# Side-chain edits in a minibinder against a cupin domain-containing protein

The target is a cupin domain-containing protein from Actinomycetes.

Target sequence: MQATTRNDAPVEIEGGGVELRMREVGGGMTVAFARFPRGTDMGPLAKGLPDDLCQCPHWGYLLKGRLKMRTKDGEEVYEAGQAFYWAPGHVPEALEDCEYVDFSPTEEFNEVVGHIKAQMGG

Starting binder sequence: HPKVRALLRKVRRIYLKVKRKSKNPKEAREDLRFHAFVLAQQLDAAIKDAKSRKEKRLAKEMKRALLKKFKKYLRLIN

Predicted complex (target, then binder):
């Protein structure tokens, strides 16, 4: 059995006000603590993934802001105070400054994070 | 314009921090590109939400200046 705070989870990606902290928590799952300033759209960084969308499922809770989730079937807006399930095939855009915590299968999540980092490589 | 100058000072501070923290040039470029990506998106939102033509022109000028400055810094990294 394991627990972590946001501050204890190592930073994996940061820049321009975006911050992703993540840590394995057992059961093949990773917790991620995300901060996205208003206007952050992860769509361009998802290019090259299947359907140009994140295929890693996320279960979590939106702590702050409004977040638009785009899929092949359209888009939905999530608001602070909602627990959510983001099925495979999604990409977020922050309509306000957002903070959320989610849980994802470690292997699938690491592949997506690795892809995002590769999109920033020269 | 004072807002453009303030933005460019922020970009300079980001560059210096990234150079100090990064272990190698590849990591520095990745970090700098991510900063540029995120900040440019914030300016895109400002362009979209501008309430006047003057505000929209300023936001576009800021985005142009931002991207030009990041491009210069990227060339300075080995």
């Amino acid at each position: 059995m394991q627990a972590t705070t946001r501050n204890d989870a190592p930073v994996e990606i940061e820049g321009g006000g975006v911050e992703l902290r993540m840590r394995e928590v057992g059961g093949g799952m990773t917790v991620a603590f995300a901060r996205f300033p208003r206007g952050t759209d992860m769509g361009p960084l998802a290019k090259g993934l299947p359907d140009d969308l994140c295929q890693c499922p996320h279960w979590g809770y939106l702590l702050k802001g409004r977040l638009k989730m785009r899929t092949k079937d359209g888009e939905e807006v999530y608001e602070a105070g909602q627990a959510f399930y983001w099925a495979p095939g999604h990409v977020p855009e922050a309509l306000e400054d957002c903070e959320y915590v989610d849980f994802s299968p470690t292997e699938e999540f690491n592949e997506v994070v690795g892809h995002i980092k590769a999109q920033m490589g020269g | 314009h004072p807002k453009v100058r303030a933005l460019l000072r922020k970009v300079r501070r980001i560059y210096l921090k990234v150079k100090r923290k990064s272990k190698n040039p590849k990591e520095a470029r990745e970090d700098l590109r991510f900063h540029a990506f995120v900040l440019a998106q914030q300016l895109d939102a400002a362009i979209k939400d501008a309430k006047s033509r003057k505000e929209k022109r300023l936001a576009k000028e800021m985005k142009r200046a931002l991207l030009k400055k990041f491009k210069k810094y990227l060339r300075l990294i080995n």

Every structure and binding effect described here is computed rather than measured.

## K to H at position 21 and H to S at position 35

On the binder's first helix, K21 only grazes target E14. On its second, H35 rests against target G15 and hydrogen-bonds to the backbone of G16.

Predicted affinity after the two edits is essentially unchanged, so the starting design remains the parent, the design on which the next candidate is built. S35 makes the same contacts as the histidine, which suggests that the ring is dispensable. H21 has no lasting contact, and binder R33 loses its hold on target M120 at no evident net cost.

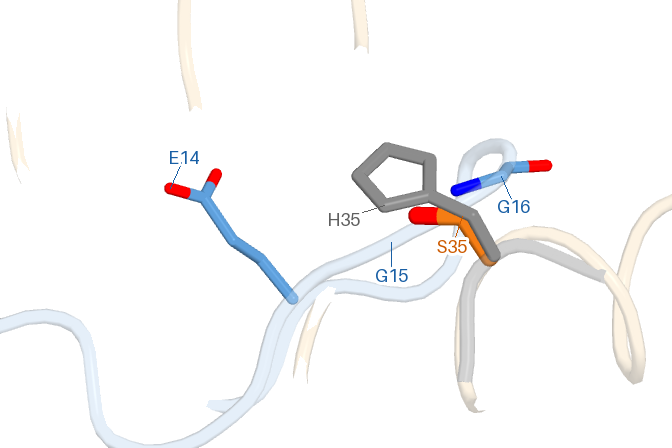
H to S at position 35 beside target E14, G15 and G16, with the old side chain in gray, the new one in orange and target residues in blue. Here and below, any dashes link polar atoms that lie close in one sampled model; a bond that most other predictions lack is treated as absent in the text.

## D to R at position 31

Binder D31 lies on the second helix and has no consistent contact with the target.

The model marks this candidate as probably a better binder, and it becomes the parent. R31 just reaches target E14. Replacing a negative charge with a positive one near a glutamate plausibly improves the electrostatics, although no salt bridge appears.

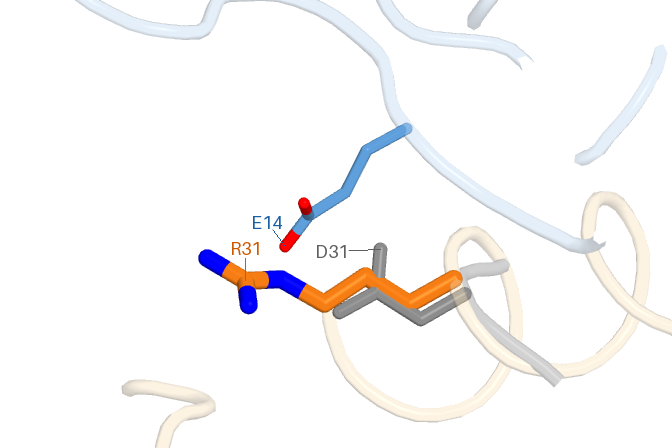
D to R at position 31, shown with target E14.

## V to R at position 38 and D to E at position 49

Both positions are on the binder's second helix. V38 sits against target G15, G16 and V18, while D49 forms a salt bridge with the target's R38.

The computed verdict is a loss, and the parent stays. The binder's new arginine touches target G16 and V18 and hydrogen-bonds to T40, but leaves G15. E49 loses the salt bridge despite keeping its charge, and binder F34 shifts from target E14 and V18 toward I116. Crowding at position 38, the broken bridge or both could be responsible.

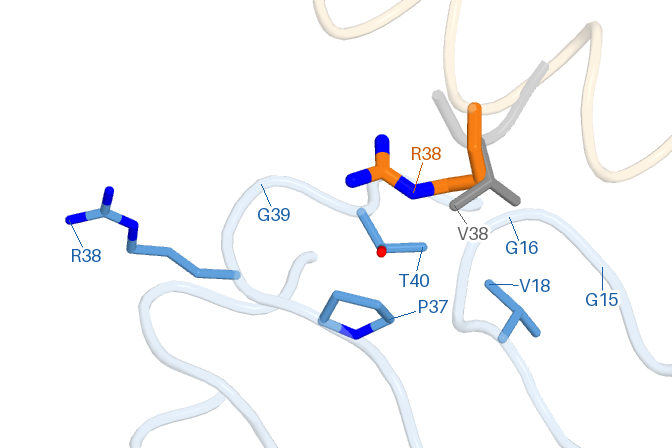
V to R at position 38, with target G15, G16, V18 and the loop from P37 to T40.

## E to W at position 30

Binder E30, early in the second helix, lies against target M120 and G121.

For this binder, tryptophan is predicted to help binding, and the edit joins R31 in the parent. W30 keeps contact with target M120 and extends to I13, K117 and G122. Binder K26 also settles against target G122, while binder R33 loses a hydrogen bond to the backbone of target G121. The broad indole ring probably covers isoleucine, methionine and the nonpolar stem of lysine better than a charged glutamate can.

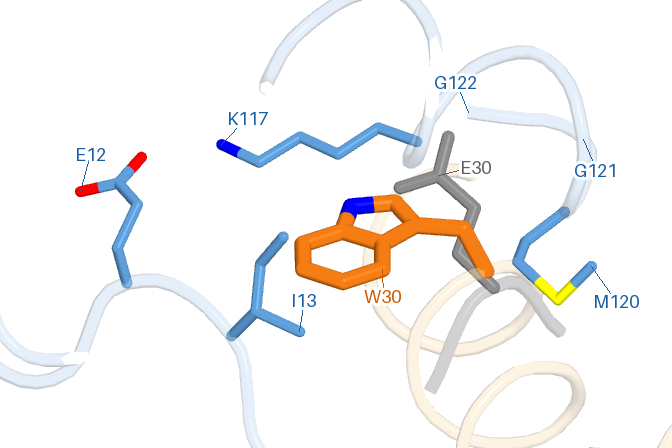
E to W at position 30, among target I13, K117, M120, G121 and G122.

## K to S at position 26

In the parent, K26 of the second helix leans on target G122.

The serine mutant is expected to bind about as well as the parent and is not carried forward. S26 only brushes target G121 and G122, so the lysine's contact with this end of the target appears to be worth little.

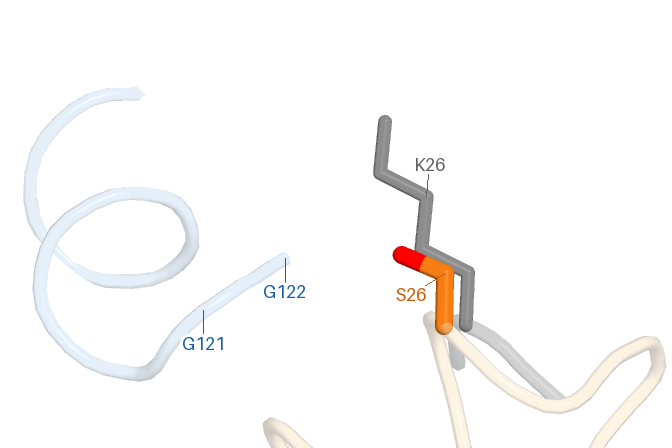
K to S at position 26, near target G121 and G122.

## V to Q at position 38

This candidate changes only binder V38, which nestles against target G15, G16 and V18.

With glutamine, the model suggests, the binder may well bind less avidly, so valine stays. Q38 still meets target G15 and V18 but not G16, and binder H35 and Q42 both lose their hydrogen bonds to that glycine's backbone. New contacts elsewhere, including a salt bridge from binder K17 to target E14, do not compensate. Glycines let a helix approach closely, and a longer, polar side chain probably disturbs that fit.

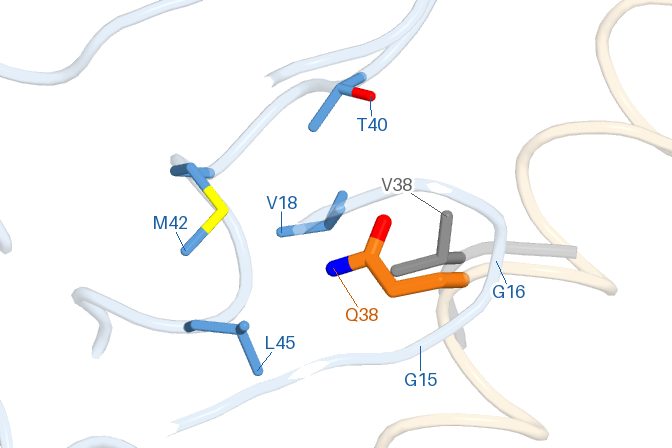
V to Q at position 38, with target G15, G16, V18, T40, M42 and L45.

## H to Y at position 35

Binder H35 touches target G15 and makes a hydrogen bond to the G16 backbone.

Modelled affinity after this edit is about the same, and the parent is retained. Y35 lies against both target glycines without the hydrogen bond. Either the added packing offsets that bond, or the bond contributes little.

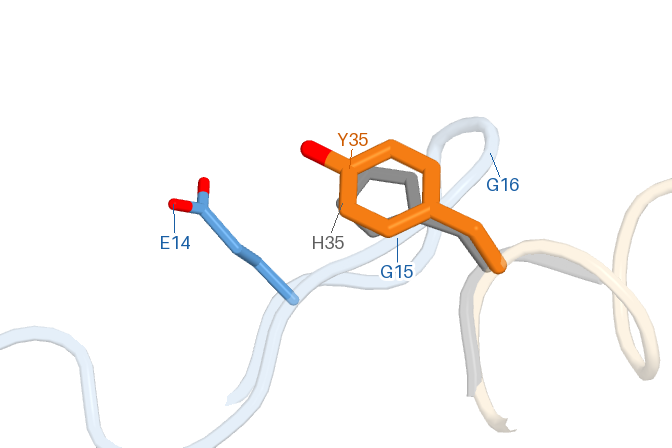
H to Y at position 35, beside target E14, G15 and G16.

## K to D at position 26 and R to F at position 33

Binder K26 contacts target G122. Two turns along the helix, R33 lies against target M120 and hydrogen-bonds to its backbone.

The prediction points to a much worse binder, and both edits are dropped. F33 still touches target M120, but its side chain cannot form the hydrogen bond. D26 scarcely reaches target G122, and binder H35 loses its bond to target G16. The tolerance for serine at position 26 casts suspicion on the loss of R33, but aspartate reverses a charge, so neither edit can be blamed alone.

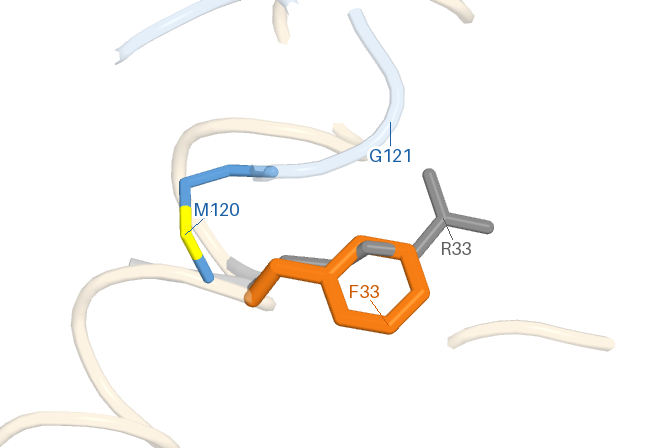
R to F at position 33, with target M120 and G121.

## F to Y at position 34

Binder F34 sits in the middle of the second helix, surrounded by target I13, E14, G15, V18, L45 and M120. Tyrosine adds a hydroxyl to its ring.

The computed verdict is a large loss, so the parent keeps F34. Y34 touches the same residues, and binder F37 even gains contact with target M120, so the contacts do not explain the result. One possibility is that the hydroxyl gives up water in a largely nonpolar pocket without finding a hydrogen-bond partner.

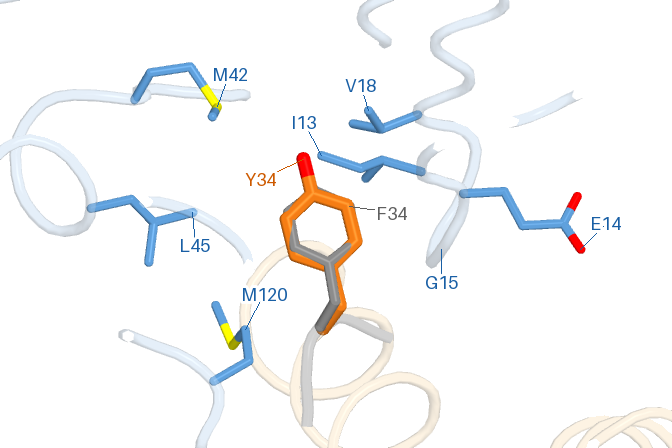
F to Y at position 34, among target I13, E14, G15, V18, M42, L45 and M120.

## K to R at position 26 and V to L at position 38

Binder K26 rests on target G122, and binder V38 on target G15, G16 and V18. Each edit preserves the chemical class of its side chain.

Together they are predicted to hinder binding severely, and neither is kept. R26 only skims target G121, and L38 loses target G16. Binder W30 also parts from target I13, and binder F34 from target G15 and V18. The larger leucine may push the helix out of place, which would fit the other results at position 38, though this pair does not isolate it.

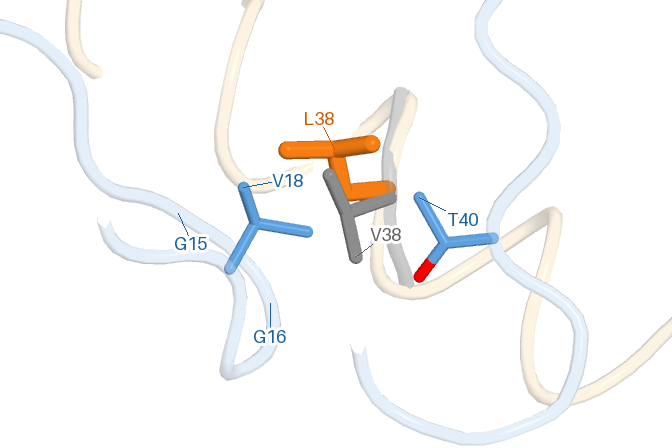
V to L at position 38, with target G15, G16, V18 and T40.

## R to I at position 29

Binder R29, on the second helix, makes only glancing contact with target M120.

By prediction, the isoleucine mutant should bind much as the parent does, and it is set aside. I29 is just as marginal a neighbor of target M120. This position is probably too peripheral for a nonpolar side chain to bury useful surface.

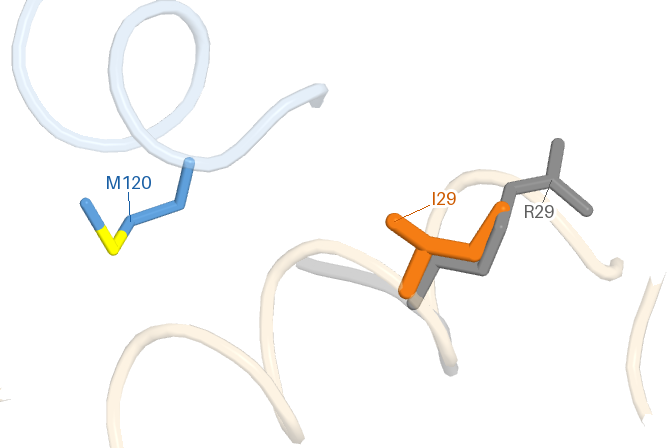
R to I at position 29, near target M120.

## H to N at position 35

Asparagine replaces binder H35, which meets target G15 and bonds to the backbone of G16.

With this edit, the modelled binder may well bind just as before, and the parent is unchanged. N35 preserves both interactions, plausibly because its amide can stand in for a histidine ring nitrogen.

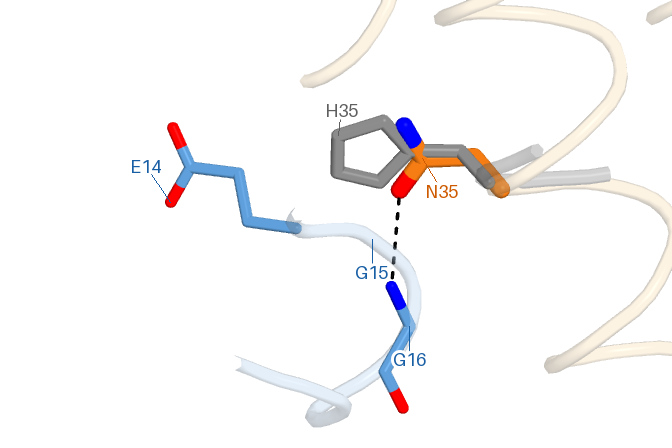
H to N at position 35, beside target E14, G15 and G16.

## K to L at position 26 and F to K at position 34

Binder K26 touches target G122, while binder F34 occupies the pocket formed by target I13, E14, G15, V18, L45 and M120.

Predicted affinity after these edits is sharply reduced, and the parent stands. The candidate cannot be placed reliably on the target, so there are no new contacts to interpret. Putting a charge in place of a buried aromatic ring is the likelier cause, given the sensitivity of position 34 to tyrosine, but L26 may contribute.

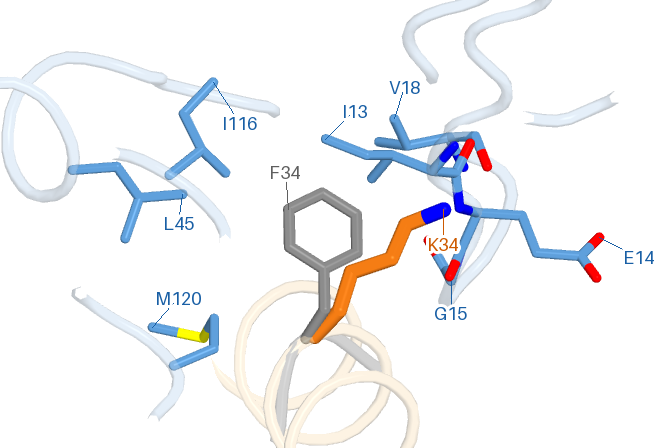
F to K at position 34, laid onto the parent's pose, with target I13, E14, G15, V18, L45, I116 and M120.

## H to N at position 35 and E to R at position 61

Binder H35 contacts target G15 and G16. E61, on the binder's third helix, has no persistent partner on the target.

The computation reads this as probably a neutral change, and neither edit is adopted. N35 again reproduces the histidine's contacts. R61 does not engage the target either, which likely explains why this charge reversal matters so little.

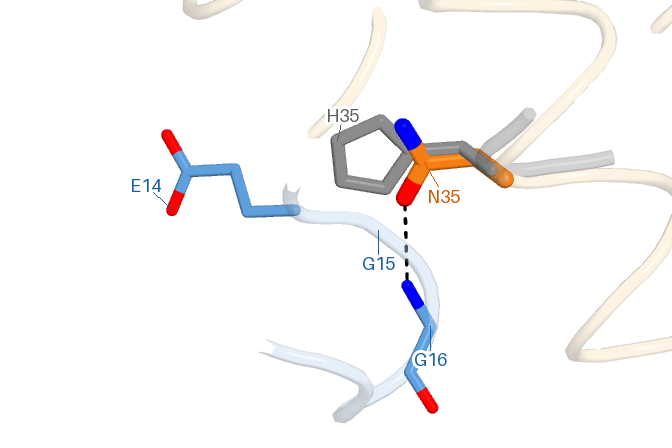
H to N at position 35 in the paired candidate, with target E14, G15 and G16.

## A to V at position 45 and L to A at position 58

Binder A45 is on the second helix and L58 on the third. Neither makes a sustained contact with the target.

The predicted verdict is a gain, and both edits pass into the parent. V45 lightly touches target R38 and G39, while A58 stays out of the interface. Valine may fill a little space beside that target loop, or alanine may change how the binder's helices settle together. The faint new contacts do not establish which edit matters.

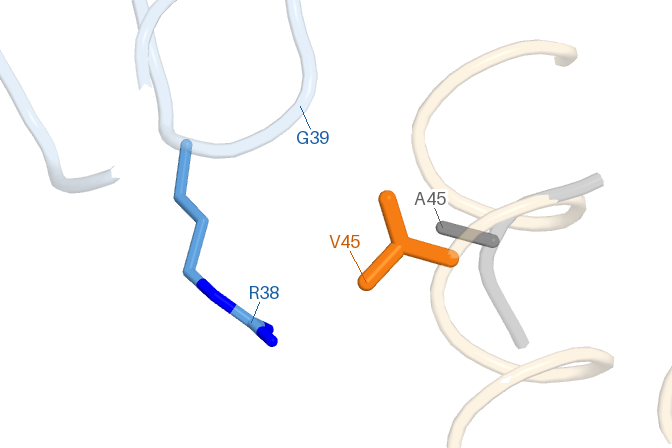
A to V at position 45, near target R38 and G39.

## F to D at position 37

Binder F37, on the second helix, covers P44 and L45 in a helix of the target.

Aspartate is predicted to hinder binding greatly, so F37 stays. D37 loses target P44 and only grazes L45 and M120. Nearer the start of the helix, binder K26 and W30 leave target G122, while binder K26 and R29 pick up target G121. A short, charged side chain probably cannot replace the ring's cover of a nonpolar patch.

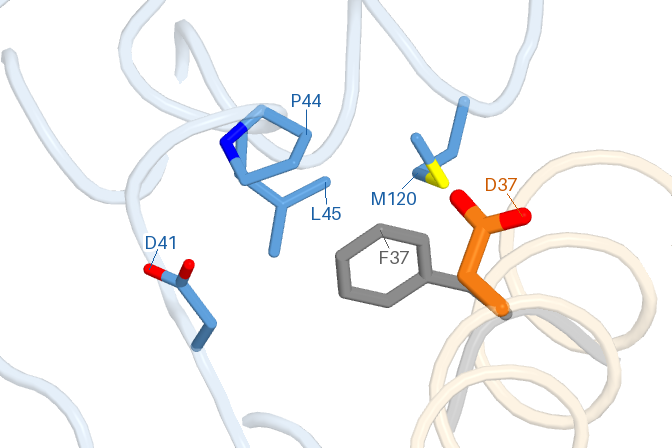
F to D at position 37, with target D41, P44, L45 and M120.

## The retained edits together

The best design overall carries D to R at position 31, E to W at position 30, A to V at position 45 and L to A at position 58. It is predicted to bind far better than the starting design, and its interface is modelled with confidence.

Final binder sequence: HPKVRALLRKVRRIYLKVKRKSKNPKEARWRLRFHAFVLAQQLDVAIKDAKSRKEKRAAKEMKRALLKKFKKYLRLIN

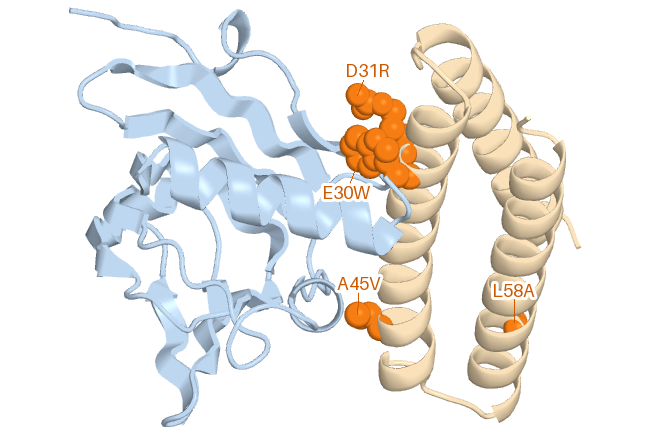
The whole final complex, with the target in pale blue, the binder in pale orange and side chains that differ from the start as orange spheres.

The predictions favor a binder whose second helix presents a closely fitted nonpolar face. Phenylalanine at position 34 suits the pocket around target I13, V18, L45 and M120, and phenylalanine at 37 covers target P44 and L45. A compact valine at 38 fits against target G15, G16 and V18, while tryptophan at 30 spans target I13, K117 and M120.

Polar side chains border that face. Arginine is favored over aspartate at position 31, near target E14. Binder R33, Q41 and Q42 hydrogen-bond to the backbones of target M120, D41 and G16, respectively, and binder D49 pairs with target R38. These contacts seem worth preserving, although no single edit tests them. Likewise, V45 and A58 in the binder are supported only as a pair.

There is latitude at binder position 35, which accepts serine, asparagine or tyrosine, and serine at 26 and isoleucine at 29 also appear neutral. The predictions argue against a hydroxyl or charge at position 34, an acid at 37 and longer side chains at 38, and more tentatively against removing R33 or lengthening D49. At the center of this interface, even a chemically conservative edit can carry a large predicted cost.